Engineer: The target is a DNA-binding helix-turn-helix protein from Phascolarctobacterium, possibly just one domain of it: MFAEKYRSIGLNILYYRRLKGLSQEALSIKAGLTRSYISKIERGAARCGLEVFFLIAQALEVDPAELISDLPPGTESAQK

The starting binder is a nanobody: QVQLQESGGGLVQAGGSLRLSCAASGRTDSIHAMGWFRQAPGKEREFVAAIRMRGGRTKYVDSVKGRFTISRDNSKNTVYLEMNSLKPEDTAVYYCGASNVPGLRLDDISKYNYWGQGTQVTVSS

Predicted starting complex, target first:
């Protein structure tokens, strides 16, 4: 069961997107995806494949390892 | 502006240990990673170890894995490099680096914007 991993990936994407000053729309354009799909990925409601995952990492200009990493303590409560 | 101050270098016998410290001051709230790099005479400065401020993820160059440990003390904006089982090939000037780039690849030296003056580590046989 990997639901919590996808939730963590989504929250890490959200974290870096906001730090980079990008809207969901701006990130979706950079990644070649839809805004609604980015929104679902960030909420853990969509389980993206590897190609989509790397497109997002590239668009954010972050090390993909940072998107897979376990969440720091308290991150989920801060983002909600 | 961020200033970095290293300490803890010196001369040690092969097999020995040293602990390096790097204290950051100034606008430290913008730092996303801190790390250690080393430069031996006639060689390029190379990545040794780094730690991400968010979450504490670490990365090491393969030649030091199992011997060196990077850690941090968030209350003091200080990063440490515990060096054990030192070898003569570890001899170098060790530099503390810091980056303000969110999400940087930890071993990408081009992303580190702030540097200390360096501290000499000499490992004799």
């Amino acid at each position: 069961m990997f639901a919590e991993k996808y939730r963590s990936i989504g929250l890490n994407i959200l974290y870096y997107r906001r730090l980079k000053g990008l809207s969901q729309e701006a990130l979706s354009i950079k990644a070649g995806l839809t805004r609604s799909y980015i929104s679902k990925i960030e909420r853990g409601a969509a389980r993206c494949g590897l190609e989509v995952f790397f497109l997002i990492a590239q668009a954010l200009e972050v090390d993909p390892a940072e998107l897979i990493s376990d969440l720091p303590p308290g991150t989920e409560s801060a983002q909600k | 502006q961020v200033q970095l101050q290293e300490s803890g270098g010196g001369l040690v016998q092969a097999g020995g240990s040293l602990r390096l410290s790097c204290a950051a001051s100034g606008r430290t709230d913008s730092i996303h990673a801190m790390g250690w790099f080393r430069q031996a005479p006639g060689k390029e400065r190379e990545f040794v170890a780094a730690i991400r401020m968010r979450g504490g993820r670490t990365k090491y160059v393969d030649s030091v894995k199992g011997r060196f440990t990077i850690s941090r003390d968030n209350s003091k904006n200080t990063v440490y490099l515990e060096m054990n089982s030192l070898k003569p090939e570890d001899t170098a000037v060790y530099y503390c680096g810091a980056s303000n780039v969110p999400g940087l690849r930890l071993d990408d030296i081009s992303k580190y914007n702030y540097w200390g003056q360096g501290t000499q580590v000499t490992v004799s046989s």

Where do they meet?

Analyst: At a site spanning the target's helical residues Asn12, Tyr15, Tyr16, Leu19, Lys20 and Glu66, plus Asp63 in a loop. The nanobody contacts it through CDR2 and CDR3. Every structure and outcome here comes from prediction, not measurement. Numbering runs sequentially along each chain, without an antibody scheme.

Engineer: Every swap is in the binder. Its Leu106, in CDR3, has no steady target contact. In which direction does Leu106→His push predicted binding?

Analyst: Downward, and the variant has no reliable pose. Contacts don't explain this, though leucine may support the loop's shape. The starting design remains the incumbent, our best so far.

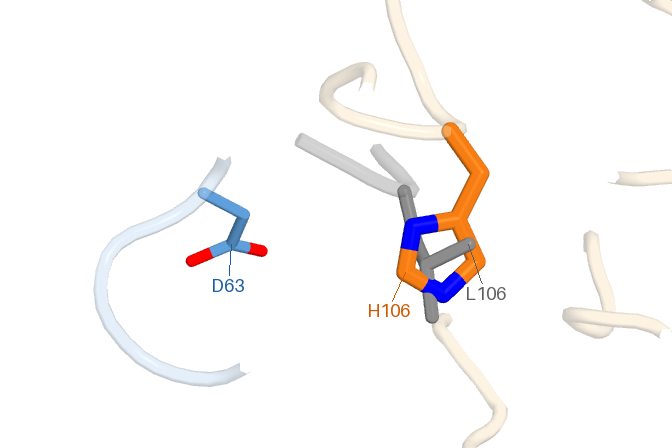
Leu106→His with the target's Asp63, showing the old side chain in gray, the new in orange and target residues in blue. Only one of the repeated predictions is pictured each time, with dashes for its possible hydrogen bonds; some don't hold up in repeat predictions, and the text doesn't count them.

Engineer: In CDR2, Arg52 lies against the target's Glu66 and forms a salt bridge with it, while Gly55 grazes the target's Pro72. What does Arg52→Asn/Gly55→Ser do?

Analyst: It strengthens predicted binding and becomes the incumbent. Both new residues hydrogen-bond to Glu66, with Asn52 also resting against it. The binder's Arg57 gains contact with the target's Ala65, while its Pro102 loses a backbone hydrogen bond to the target's Lys20. Compact donors may suit the carboxylate, but neither swap can be credited alone.

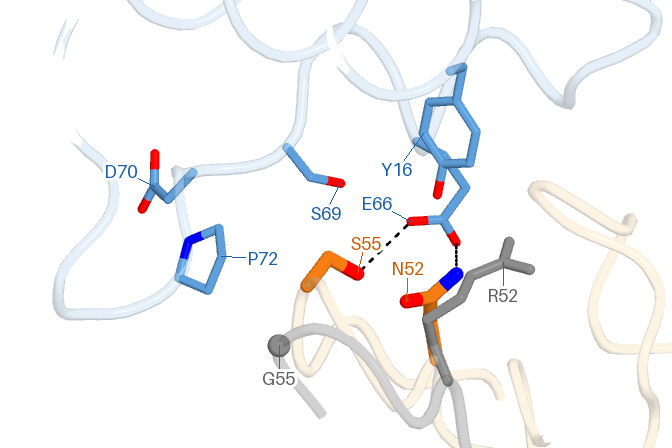
Arg52→Asn/Gly55→Ser with the target's Tyr16, Glu66 and Pro72.

Engineer: Arg57, also in CDR2, forms salt bridges with the target's Asp63 and Glu66 and leans on Ala65. If Arg57→Trp were made, would binding suffer?

Analyst: Yes, severely in the prediction, and no dependable pose emerges. A bulky neutral ring probably cannot replace a positive charge between these acids.

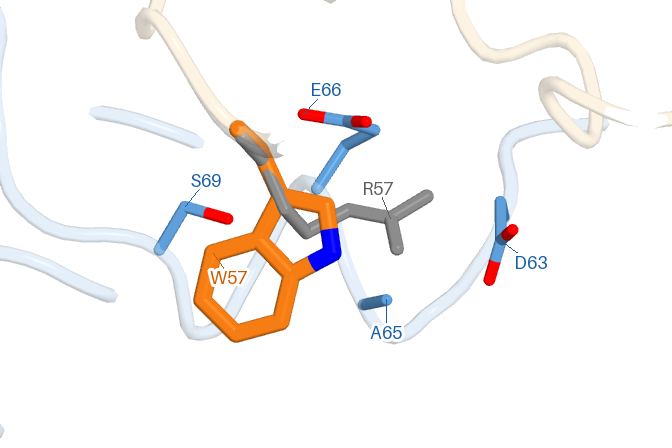
Arg57→Trp, overlaid on the earlier design's pose, with the target's Asp63, Ala65 and Glu66.

Engineer: With Arg57 again bridging those acids, is binding preserved, improved or reduced following Arg57→Lys?

Analyst: Predicted binding is greatly reduced, and the pose is uncertain. Charge alone seems insufficient. Arginine's broad guanidinium group can donate hydrogen bonds across neighbouring carboxylates in a way lysine's amine may not match.

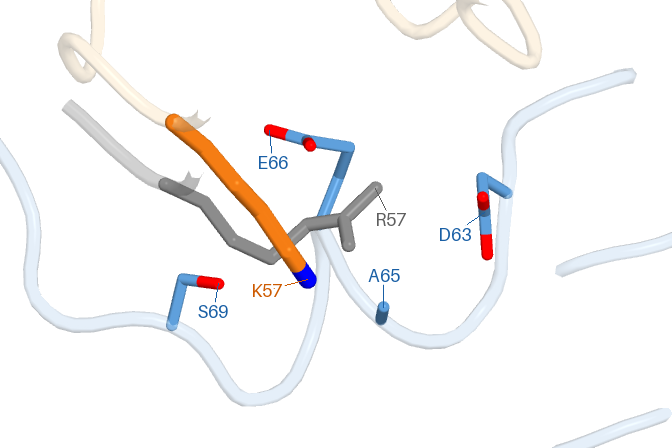
Arg57→Lys with the target's Asp63, Ala65 and Glu66.

Engineer: In the incumbent, Arg105 of CDR3 only brushes the target's Asp63. Would Arg105→Tyr disrupt binding?

Analyst: No, it enhances predicted binding, and this variant takes over. Tyr105 lies against the target's Asp63 and Pro64. Aromatic rings often sit well on proline, so the gain plausibly comes from covering that surface.

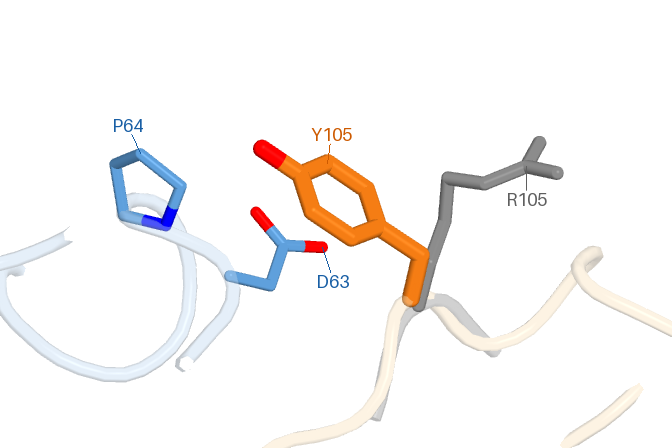
Arg105→Tyr with the target's Asp63 and Pro64.

Engineer: Arg54 in CDR2 hydrogen-bonds to the target's Asn12 and rests on its Tyr15 and Pro72, while Arg57 holds the acids. Is the effect of Arg54→Val/Arg57→Asn on affinity positive, negative or null?

Analyst: Negative, as modelled. Val54 keeps only Tyr15, and Asn57 makes a hydrogen bond to Glu66 in place of the salt bridges. Either loss could be responsible.

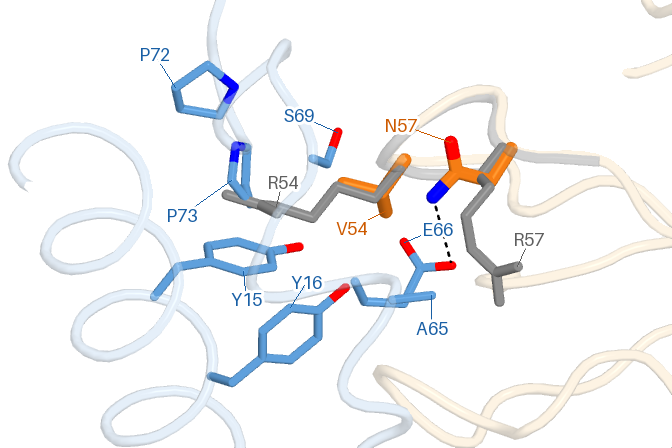
Arg54→Val/Arg57→Asn with the target's Tyr15, Glu66 and Pro72.

Engineer: Ser55 hydrogen-bonds to the target's Glu66, which Arg57 also engages along with Asp63. Which way does Ser55→Gln/Arg57→His push binding?

Analyst: Sharply downward in the prediction, with no trustworthy pose. Histidine is shorter than arginine and mostly neutral, which may be reason enough, but glutamine's share is unknown.

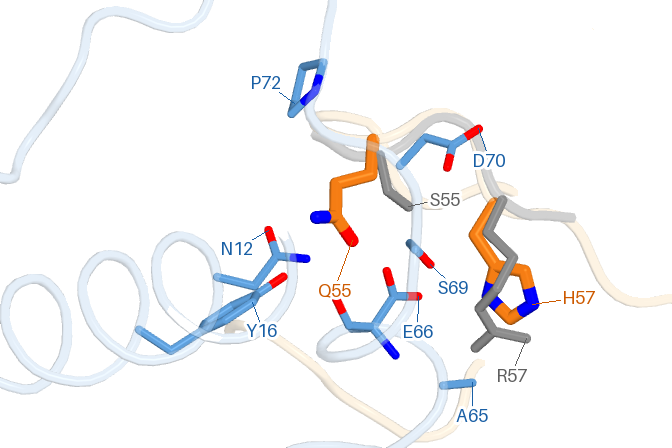
Ser55→Gln/Arg57→His, overlaid on the earlier design's pose, with the target's Ala65, Glu66 and Ser69.

Engineer: What does Arg57→Ser do, replacing the side chain that spans the target's Asp63, Ala65 and Glu66?

Analyst: It weakens predicted binding, though less drastically than tryptophan or lysine did on the earlier incumbent. Ser57 keeps a hydrogen bond to Glu66. A small polar group may fit here without making up for the salt bridges.

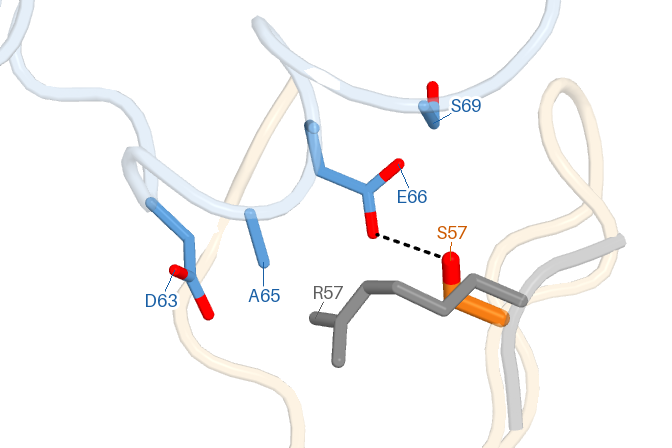
Arg57→Ser with the target's Asp63, Ala65 and Glu66.

Engineer: Take Ser55's hydrogen bond to the target's Glu66 and Arg57's salt bridges again. Would binding suffer under Ser55→Asn/Arg57→Leu?

Analyst: Yes, the predicted drop is large, and the binder cannot be placed with confidence. Leucine offers carboxylates neither charge nor a donor, a likely cause, although asparagine may contribute.

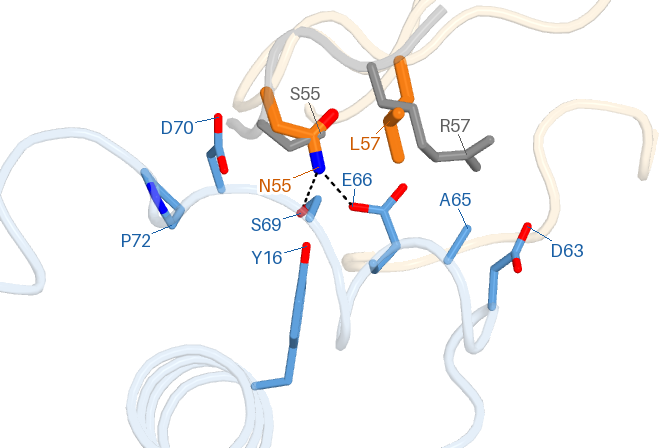
Ser55→Asn/Arg57→Leu with the target's Asp63, Glu66 and Ser69.

Engineer: Pro102 in CDR3 sits on the target's Tyr16 and Leu19. Is binding preserved, improved or reduced by Pro102→Val?

Analyst: Reduced, by prediction. Yet Val102 keeps those contacts, reaches the target's Lys20 and forms a backbone hydrogen bond with it. The contacts don't account for the decline. Perhaps proline's ring holds the loop in a useful shape.

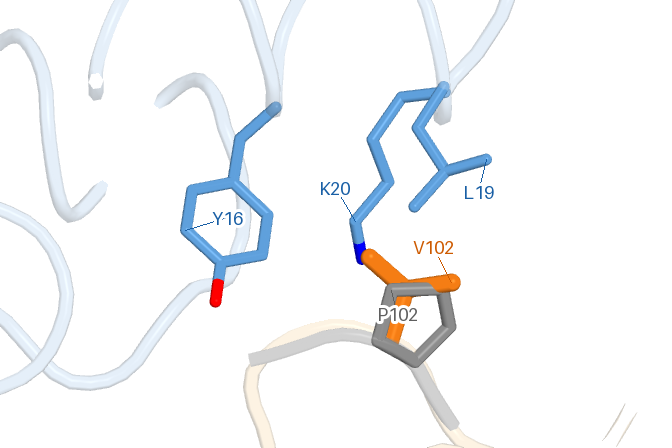
Pro102→Val with the target's Tyr16, Leu19 and Lys20.

Engineer: Asn52 rests on the target's Glu66 and hydrogen-bonds to it, and Leu104 in CDR3 skims the target's Asp63. Would Asn52→Ser/Leu104→Ile disrupt binding?

Analyst: No, predicted binding improves, making this the incumbent. Ser52 retains the hydrogen bond, Ile104 still only skims Asp63, and the binder's Arg54 gains contact with the target's Tyr16. The smaller serine may let CDR2 settle better, but the swaps' effects cannot be separated.

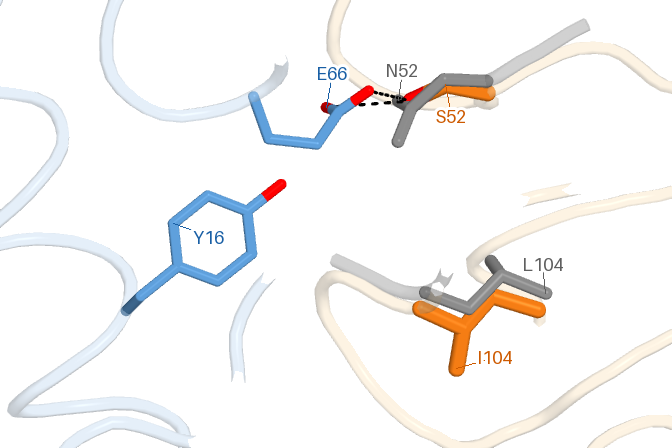
Asn52→Ser/Leu104→Ile with the target's Tyr16 and Glu66.

Engineer: Ser55 still hydrogen-bonds to the target's Glu66. Is the effect of Ser55→His positive, negative or null?

Analyst: Negative for predicted affinity. His55 hydrogen-bonds to the target's Tyr16 and the backbone of its Glu66 and Asp70, and lies against Glu66 and Ser69. However, the binder's Arg54 loses its packing on Tyr16. The ring may crowd its neighbour, so added contacts need not mean a better fit.

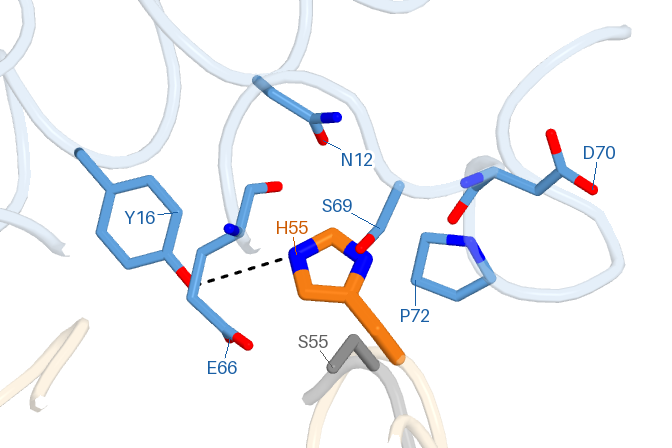
Ser55→His with the target's Tyr16, Glu66, Ser69 and Asp70.

Engineer: Ser52 hydrogen-bonds to the target's Glu66. Pro102 sits on the target's Tyr16 and Leu19, and in this incumbent has its backbone bond to Lys20. Where does Ser52→Pro/Pro102→Thr push binding?

Analyst: Far downward, as computed, leaving no credible pose. Proline at 52 has no donor for Glu66, and threonine at 102 gives up a rigid ring. Either or both could be the cause.

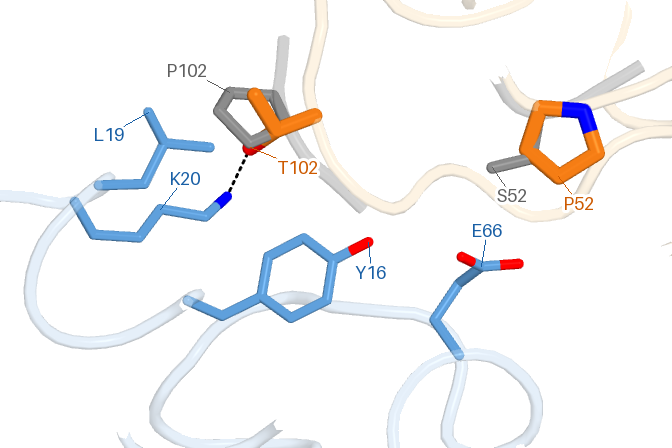
Ser52→Pro/Pro102→Thr with the target's Tyr16, Leu19, Lys20 and Glu66.

Engineer: Starting from those same Pro102 contacts, what does Pro102→Lys do?

Analyst: It greatly weakens predicted binding. Lys102 touches the target's Leu19 and Lys20 and keeps the backbone bond, but loses Tyr16. Beyond the lost rigidity, a positive charge beside Lys20 may explain why this fares worse than valine did.

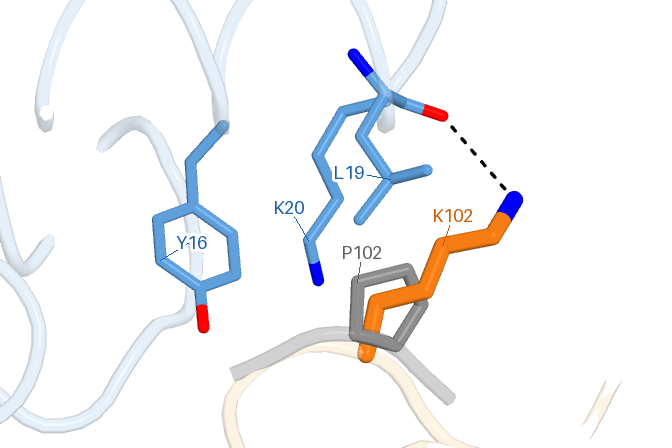
Pro102→Lys with the target's Tyr16, Leu19 and Lys20.

Engineer: Arg57 still spans the target's Asp63, Ala65 and Glu66. Would binding suffer from Arg57→Ser now that Ser52 and Ile104 are in place?

Analyst: Yes, it is predicted to suffer here too. Ser57 makes only glancing contact with the target's Glu66 and Ser69, so nothing appears to compensate for the missing salt bridges.

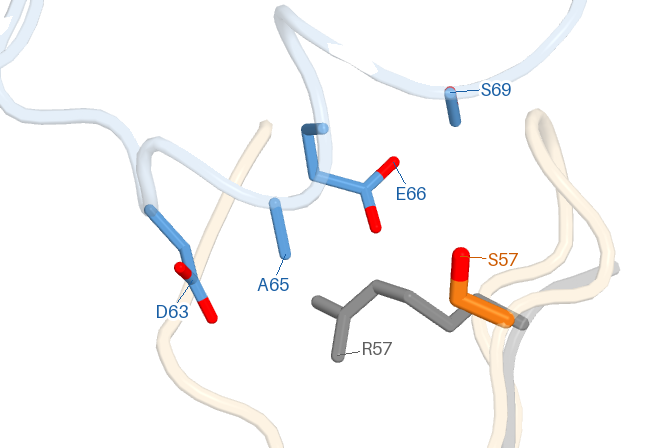
Arg57→Ser with the target's Asp63, Glu66 and Ser69.

Engineer: His32 in CDR1 grazes the target's Tyr15 and Leu19, and Tyr105 covers the target's Asp63 and Pro64. Is binding preserved, improved or reduced following His32→Met/Tyr105→Lys?

Analyst: Reduced, in the prediction. Met32 packs against Tyr15 and Leu19, while Lys105 lies on Asp63 and forms a salt bridge with it but leaves Pro64. Losing the ring may outweigh those gains, consistent with tyrosine beating arginine there, though methionine's own effect is unknown.

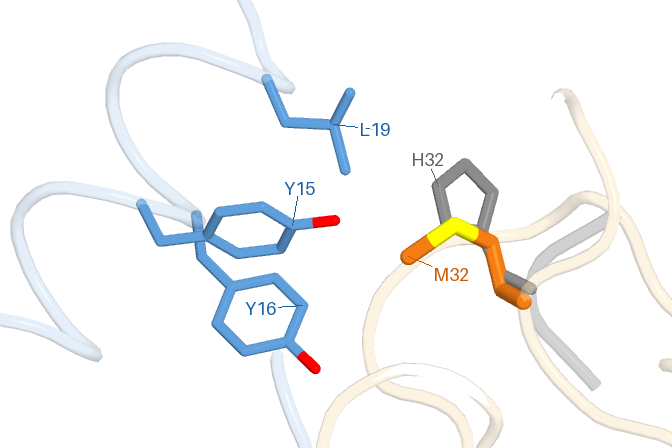
His32→Met with the target's Tyr15, Tyr16 and Leu19.

Engineer: Which design comes out best overall?

Analyst: The one carrying Arg52→Ser/Gly55→Ser/Leu104→Ile/Arg105→Tyr. Its predicted binding is far better than the start's, and its modelled interface is confident. Its sequence is: QVQLQESGGGLVQAGGSLRLSCAASGRTDSIHAMGWFRQAPGKEREFVAAISMRSGRTKYVDSVKGRFTISRDNSKNTVYLEMNSLKPEDTAVYYCGASNVPGIYLDDISKYNYWGQGTQVTVSS

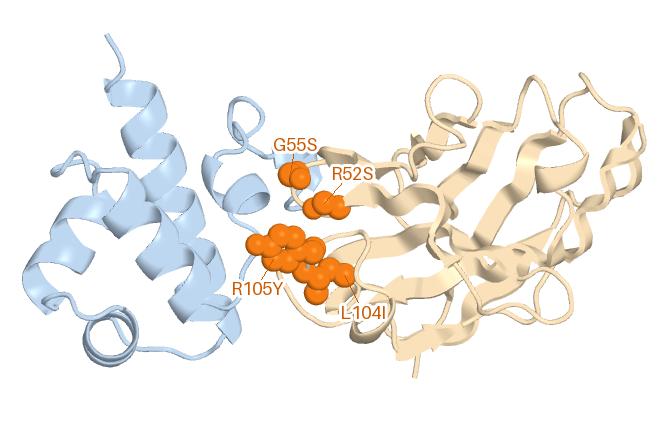
The whole final complex, with the target in pale blue, the binder in pale orange and side chains that differ from the start as orange spheres.

Engineer: What does this target want from a binder?

Analyst: The predictions favor arginine at binder position 57, spanning the target's Asp63 and Glu66, with small hydrogen-bond donors at 52 and 55 also meeting Glu66. The best design keeps Arg54 reaching the target's Asn12, Tyr15 and Tyr16, though that residue is never swapped alone. In CDR3, they favor rigid Pro102 on the target's Tyr16 and Leu19 and an aromatic ring at 105 over its Asp63 and Pro64, with Gly103 retaining a backbone-to-backbone hydrogen bond to Asp63.

They disfavor every tested replacement of Arg57, even lysine, as well as a bulky ring at 55, histidine at 106 and giving up Pro102, especially for a positive charge. Extra contacts alone are a poor guide to predicted binding at this site.